Client: The target is a carrier domain-containing protein from Actinomycetes.

Target sequence: MTDLDRTTILSKLNDYVVAELLDGKDVEQFDTTTPLLDWGLLNSIETARLVAFVRQELGVRVPPTDMVKKHFQNLESIADLLLSLQDSSG

Starting minibinder: NKKKKRKLTKKERKRRRRALRRFSRKFDAAQKIMQEADDDEDDLEAAFELYEEADELLREAREDQPSKMLSQLLEVSDLMGEEIERRLRRARQ

This is the structural model for those sequences.
């Protein structure tokens, strides 16, 4: 078991979000800076599903009190949160 | 074998939407309290009651219409419960 680096975290987040959360949505130019919350691409249910994915597949437990706008604006902010939590839990 | 996606009936979709809406309202309220609680015991107990009600709604919905999405939501609901209990223990010391 090894800590994941930022690039790996971003890749896994991107693959999940595109494949599972954006499925059926017409989002042509999605990247890691796309403002997920401001553009309405994540609601609270979809955010919870993402947190579940992160725990199951990346091994990082996100406290529900961290499920807030400053951390979930885009994939880059989410990755920064996960790196911070990964360091704290080790 | 990839799992086939079976469409829910109109009545089943309506029940799930209602259950998810009720869950979301209670979960969001609990989360807001947790963000502002500063480990106040009364606030944490109020958040716990909301969490218990939300968790029950999800468990009933999953028993009625099992799905991967509801199982994922229950995992997050369980995380909320664990965090509230952890902070309550801290507040009561």
């Amino acid at each position: 078991m090894t800590d994941l680096d930022r690039t790996t975290i971003l890749s896994k987040l991107n693959d999940y979000v595109v494949a599972e959360l954006l499925d059926g949505k017409d989002v042509e130019q999605f990247d890691t800076t796309t403002p997920l919350l401001d553009w309405g691409l994540l609601n609270s249910i979809e955010t919870a599903r993402l947190v579940a994915f992160v725990r199951q597949e990346l091994g990082v437990r996100v406290p529900p009190t961290d499920m807030v706008k400053k951390h979930f604006q885009n994939l880059e902010s989410i990755a920064d949160l996960l790196l911070s939590l990964q360091d704290s839990s080790g | 074998n990839k799992k086939k996606k079976r469409k829910l009936t109109k009545k089943e979709r309506k029940r799930r939407r209602r259950a998810l809406r009720r869950f979301s309202r209670k979960f969001d309220a609990a989360q807001k309290i947790m963000q502002e609680a500063d480990d106040d015991e009364d606030d944490l107990e109020a958040a716990f009651e909301l969490y218990e009600e939300a968790d029950e709604l999800l468990r009933e919905a999953r028993e009625d219409q099992p799905s991967k999405m509801l199982s994922q939501l229950l995992e997050v609901s369980d995380l909320m419960g664990e965090e509230i209990e952890r902070r309550l223990r801290r507040a009561r010391q």

Consultant: Every structure and outcome here is computed from predictions of the binding interface, not measured.

Client: What does Q31F+R59Q+K68E do to the binder?

Consultant: The starting design has no reliable placement on the target, so the old residues' contacts are unknown. The changes are predicted to be damaging. This candidate cannot be placed reliably either, leaving no contacts to explain why. The start remains the running best.

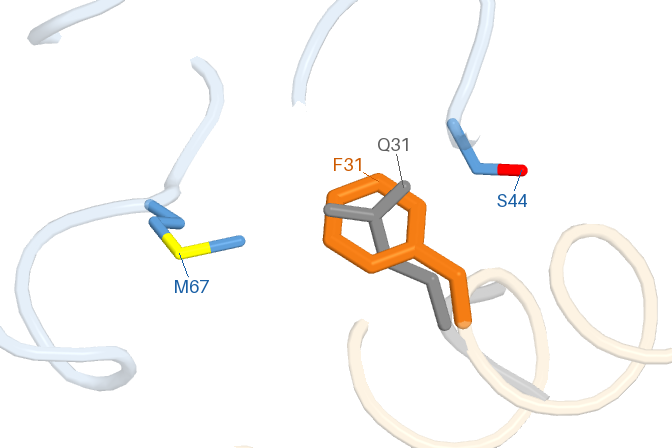
Q31F near target Ser44 and Met67, with the old binder laid onto the new pose, the old side chain gray, the new one orange and target residues blue. These views use one predicted model apiece and draw its polar contacts as dashes; the text counts only contacts that most of the models share.

Client: And Q31I+L79M, in helices 1 and 3?

Consultant: Again, the old contacts are unknown. The pair is predicted to strengthen binding greatly and becomes the running best. Binder Met79 rests against target Arg55, Arg61 and Pro64, while binder Ile31 grazes target Pro64 and Thr65. Added nonpolar packing may settle the binder, though neither change is isolated.

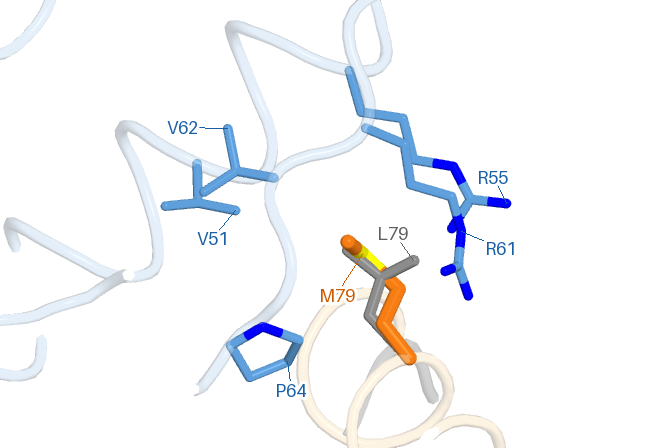
L79M with target Val51, Arg55, Arg61, Val62 and Pro64.

Client: What about E75L, in helix 3?

Consultant: Binder Glu75 forms a salt bridge with target Arg55 and both touches and hydrogen-bonds to Gln56. Replacing it is predicted to be advantageous, so leucine is carried forward. It lies against target Ala52, Arg55 and Gln56, suggesting that covering their hydrocarbon portions is worth more than the polar bonds.

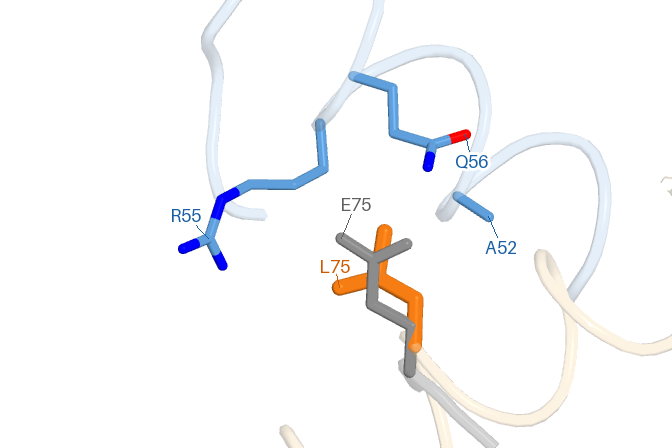
E75L with target Ala52, Arg55 and Gln56.

Client: How does M34Y+M79V fare?

Consultant: Binder Met34, in helix 1, skims target Thr65. Binder Met79 touches target Pro64, and its backbone hydrogen-bonds to Arg61. This candidate is far less likely to bind, by the model, and is dropped. Its placement becomes uncertain; valine may be too short, or tyrosine too bulky.

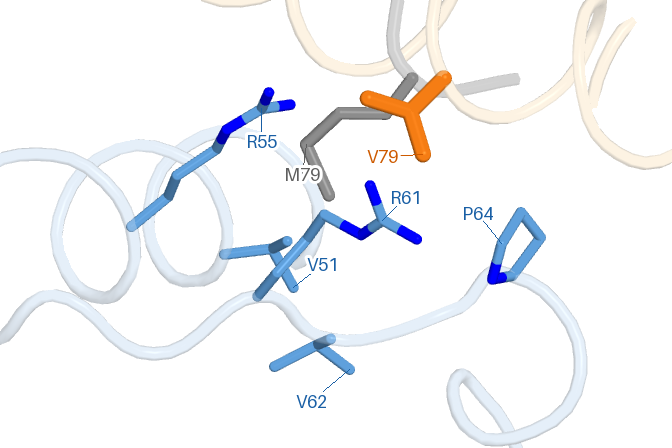
M79V with target Val51, Arg55, Arg61, Val62 and Pro64.

Client: And S24A+M69E+Q72E?

Consultant: In binder helix 1, Ser24 hydrogen-bonds to target Ser44. In helix 3, Met69 touches target Arg49, while Gln72 hydrogen-bonds to target Tyr16 and Arg49 and meets Ala52. The trio is predicted to strengthen binding and joins the running best. Binder Ala24 now contacts target Ile45. Both glutamates lie against target Arg49, with Glu72 forming a salt bridge and keeping its other partners. Binder Met79 also regains target Arg55. Packing and charge pairing could both contribute.

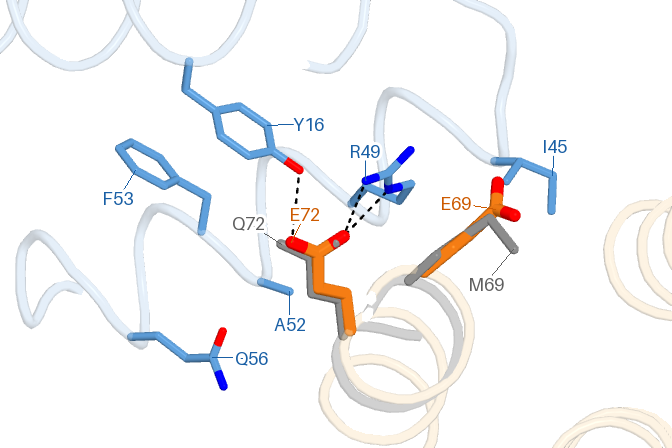
Q72E and M69E with target Tyr16, Ile45, Arg49 and Ala52.

Client: What happens with I31R+L75F?

Consultant: Binder Ile31 brushes target Pro64, and binder Leu75 covers target Ala52, Arg55 and Gln56. Binding is predicted to weaken, so both stay. Phenylalanine keeps leucine's partners, and arginine reaches target Pro64 and Met67, hydrogen-bonding to the latter's backbone. However, binder Met79 loses target Arg55, so the larger side chains may disturb nearby packing.

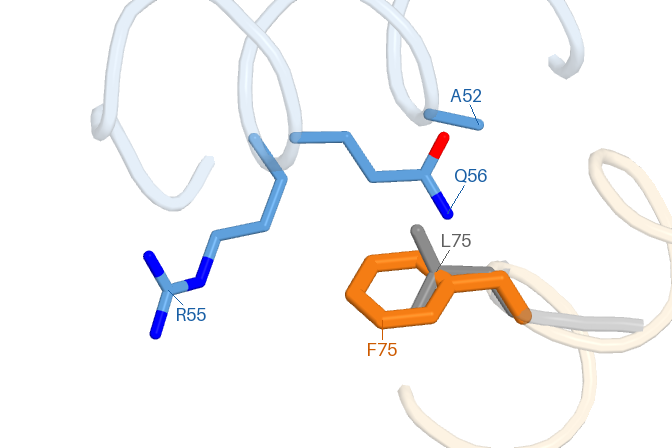
L75F with target Ala52, Arg55 and Gln56.

Client: How about D42A+P66G+E83H?

Consultant: Binder Asp42, in helix 2, and Pro66, in a loop, make no lasting target contact; Glu83, in helix 3, just reaches target Pro64. The set is predicted to be advantageous and is kept. Histidine sits more fully against that proline, plausibly a favorable meeting of rings. The other two remain off the interface but could act through the fold.

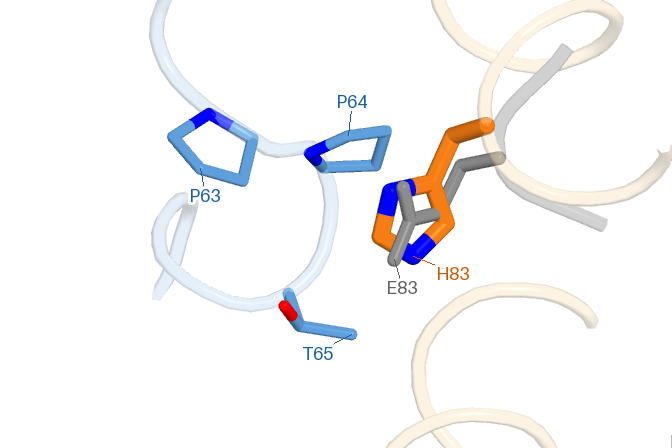
E83H with target Pro63, Pro64 and Thr65.

Client: What does K68E do alone?

Consultant: Binder Lys68, in helix 3, lies against target Glu20 in a salt bridge. Reversing the charge is predicted to be damaging, so lysine stays. The new glutamate has no stable partner, probably because like charges repel.

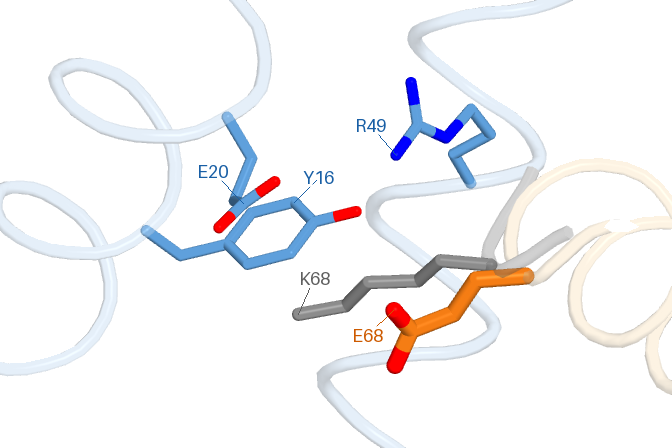
K68E with target Tyr16, Glu20 and Arg49.

Client: And M80S?

Consultant: Binder Met80, in helix 3, presses against target Pro64. The change is predicted to weaken binding sharply and is discarded. Serine hardly reaches the proline, and binder Gln35 loses its packing and hydrogen bond with target Thr65. The long nonpolar side chain likely supports the fit along this stretch.

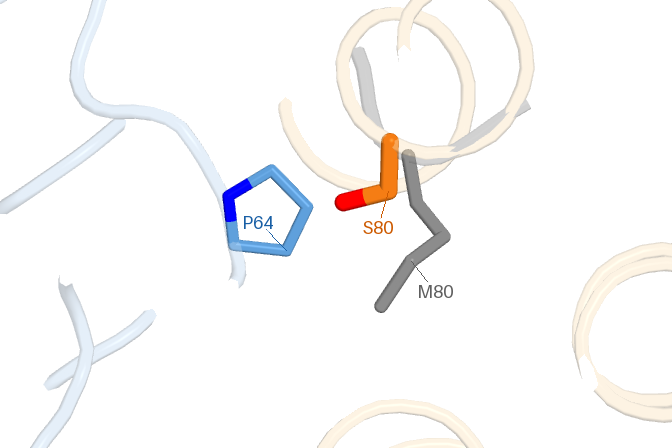
M80S with target Pro64.

Client: What comes of E72V+H83Q?

Consultant: Binder Glu72 engages target Tyr16, Arg49 and Ala52, and binder His83 rests on target Pro64. By the model, this candidate is much less likely to bind, and the running best stands. Glutamine keeps the proline contact and adds hydrogen bonds to target Thr65, but valine only grazes Ala52. Binder Lys68 loses its salt bridge, and binder Glu69 and Leu73 leave target Arg49. Losing that network probably outweighs the new bonds.

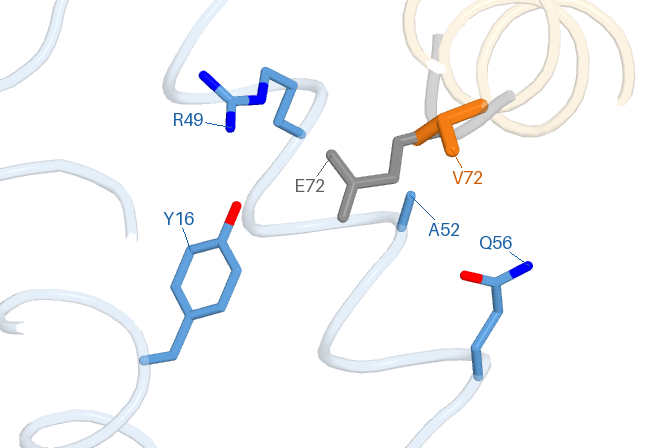
E72V with target Tyr16, Arg49, Ala52 and Gln56.

Client: And K68F+E72R+L73M?

Consultant: Binder Lys68 and Glu72 pair with target Glu20 and Arg49, respectively, while binder Leu73 touches target Ile45 and Arg49. The combination is predicted to be severely damaging and is left behind. No dependable pose emerges. Removing one charge pair and putting arginine near target Arg49 are plausible causes.

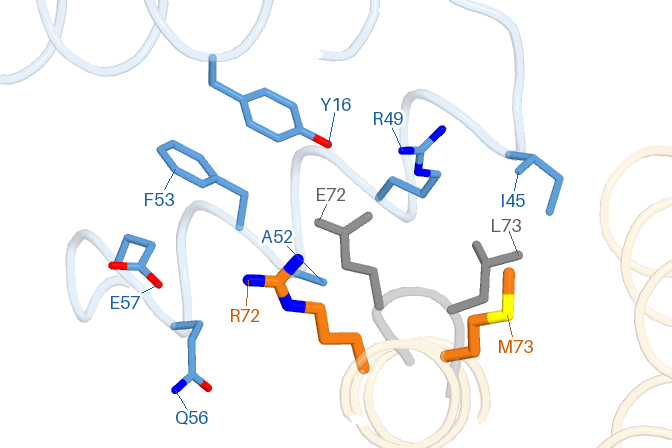
E72R and L73M with target Tyr16, Ile45, Arg49 and Ala52.

Client: How does F27W+Q35H+L75R compare?

Consultant: In binder helix 1, Phe27 touches target Met67, and Gln35 meets target Thr65, hydrogen-bonding to its backbone. Binder Leu75 covers target Ala52, Arg55 and Gln56. Predicted binding weakens greatly, so none is adopted. Tryptophan keeps the methionine contact, and histidine keeps the hydrogen bond while touching target Val68. Arginine only skims target Arg55 and Gln56, and binder Val76 loses target Ala52. Repulsion between the arginines may contribute.

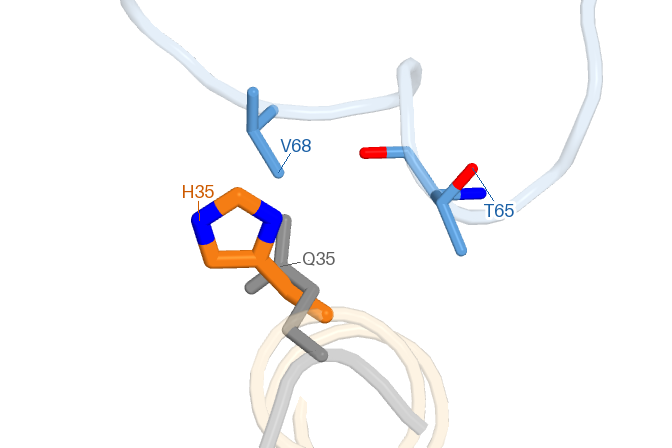
Q35H with target Thr65 and Val68.

Client: What about M34I+E72Q?

Consultant: Binder Met34 lightly touches target Pro64 and Thr65; binder Glu72 bonds to target Tyr16 and Arg49. The pair is predicted to be tolerated, with no clear gain, so the running best stays. Isoleucine fits more closely against methionine's partners, and glutamine hydrogen-bonds to both of glutamate's. Those bonds may substitute for the salt bridge.

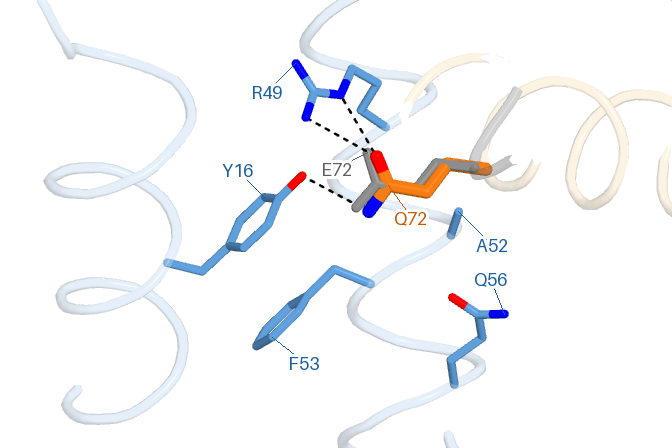
E72Q with target Tyr16, Arg49 and Ala52.

Client: And K5S+E72Q?

Consultant: Binder Lys5, in a loop, has no regular target partner, while Glu72 has the bonds just described. Predicted binding is about level, and neither change is kept. Serine stays off the interface, and glutamine again bonds to target Tyr16 and Arg49, although binder Leu73 loses the latter. Hydrogen bonding seems to matter more than negative charge at position 72.

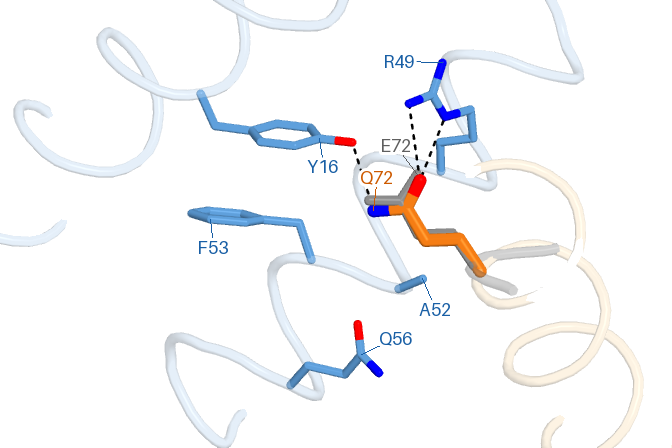
E72Q with target Tyr16, Arg49, Ala52, Phe53 and Gln56.

Client: What does F23N+Q35K+M79V do?

Consultant: Binder Phe23, in helix 1, contacts target Ile45; binder Gln35 holds target Thr65; and binder Met79 lies along target Arg55 and Arg61. The model makes binding far less likely, so the candidate is set aside. It has no trustworthy placement to explain the loss. Both candidates containing M79V share this outcome, which casts suspicion on valine without isolating it.

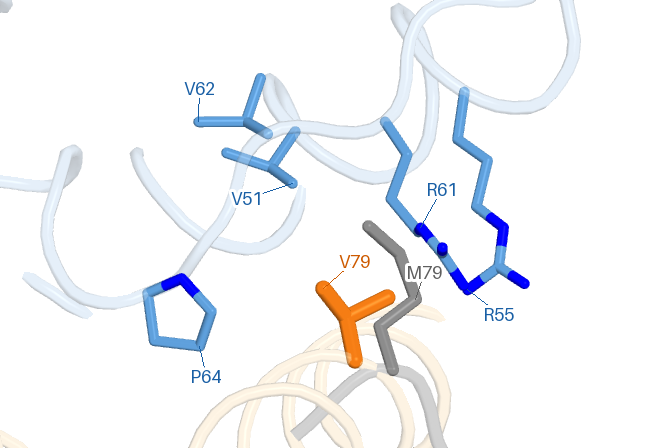
M79V with target Val51, Arg55, Arg61 and Pro64.

Client: How about L20F+A24S+E69Y?

Consultant: Binder Leu20 brushes target Ile45 from helix 1, binder Ala24 sits against it, and binder Glu69 touches target Arg49. These changes are predicted to be very damaging and are not retained. All three positions keep their partners, and tyrosine adds target Ile45, but binder Lys68 loses its salt bridge. The ring may displace its neighbor, though the contacts only partly explain so large a drop.

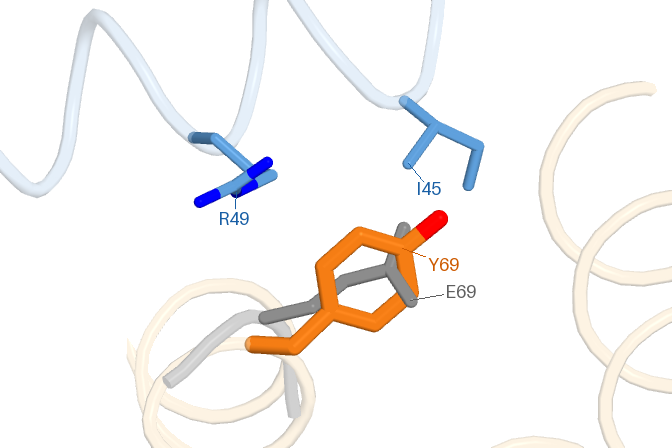
E69Y with target Ile45 and Arg49.

Client: And A24I+Q35T+L75V?

Consultant: Binder Ala24, Gln35 and Leu75 meet target Ile45, Thr65 and the Ala52 patch, respectively. The set is predicted to be tolerated, leaving the running best unchanged. Isoleucine adds target Ser44, and binder Met79 gains target Val51. Meanwhile, threonine scarcely reaches target Thr65, the new valine misses target Arg55, and binder Val76 loses target Ala48 and Ala52. Gains and losses may cancel.

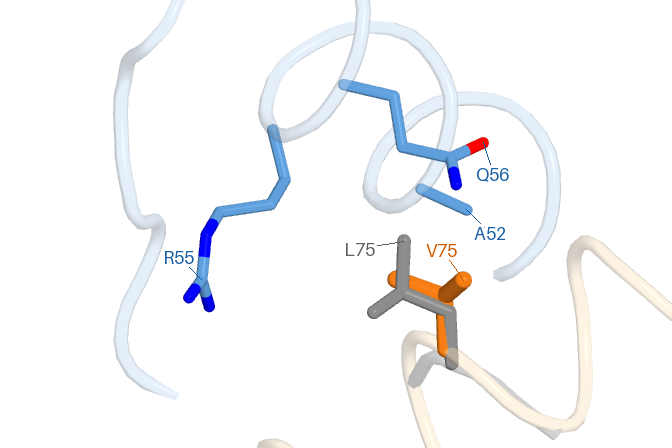
L75V with target Ala52, Arg55 and Gln56.

Client: Which design is best overall?

Consultant: The one carrying S24A+Q31I+D42A+P66G+M69E+Q72E+E75L+L79M+E83H. Its interface is confidently predicted, and by the model it is far more likely to bind than the start.

Final sequence: NKKKKRKLTKKERKRRRRALRRFARKFDAAIKIMQEADDDEADLEAAFELYEEADELLREAREDQGSKELSELLLVSDMMGEHIERRLRRARQ

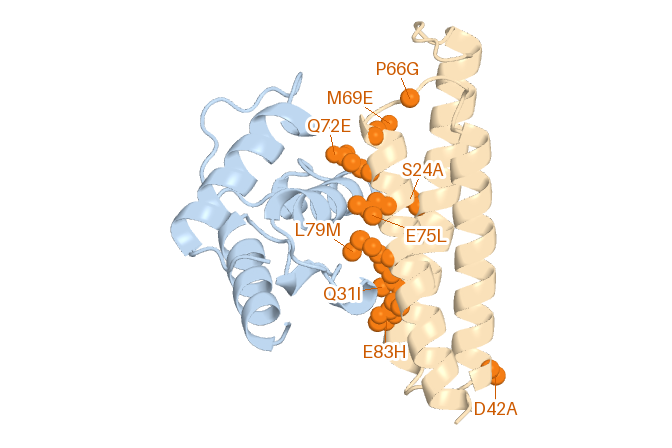
The final complex, with the target pale blue, the binder pale orange and side chains that differ from the start as orange spheres.

Client: What does this target want from a binder?

Consultant: The predictions favor nonpolar packing along binder helix 3, with polar contacts at one end. Binder Leu75 and Val76 cover the area around target Ala52, binder Met79 reaches target Arg55 and Arg61, and binder Met80 and His83 meet target Pro64. At the polar end, they favor lysine at 68 facing target Glu20, and glutamate or glutamine at 72 bonding to target Tyr16 and Arg49, with binder Glu69 and Leu73 alongside.

Binder helix 1 adds Phe23 and Ala24 against target Ile45, Phe27 and Ile31 against target Met67, and hydrogen bonds from Asp28 and Gln35 to target Ser44 and Thr65.

The clearest things to avoid are a negative charge at binder position 68 and a small polar residue at 80. Less certainly, since they come with other changes, the predictions disfavor valine at 79, valine or arginine at 72, phenylalanine or arginine at 75, and tyrosine at 69.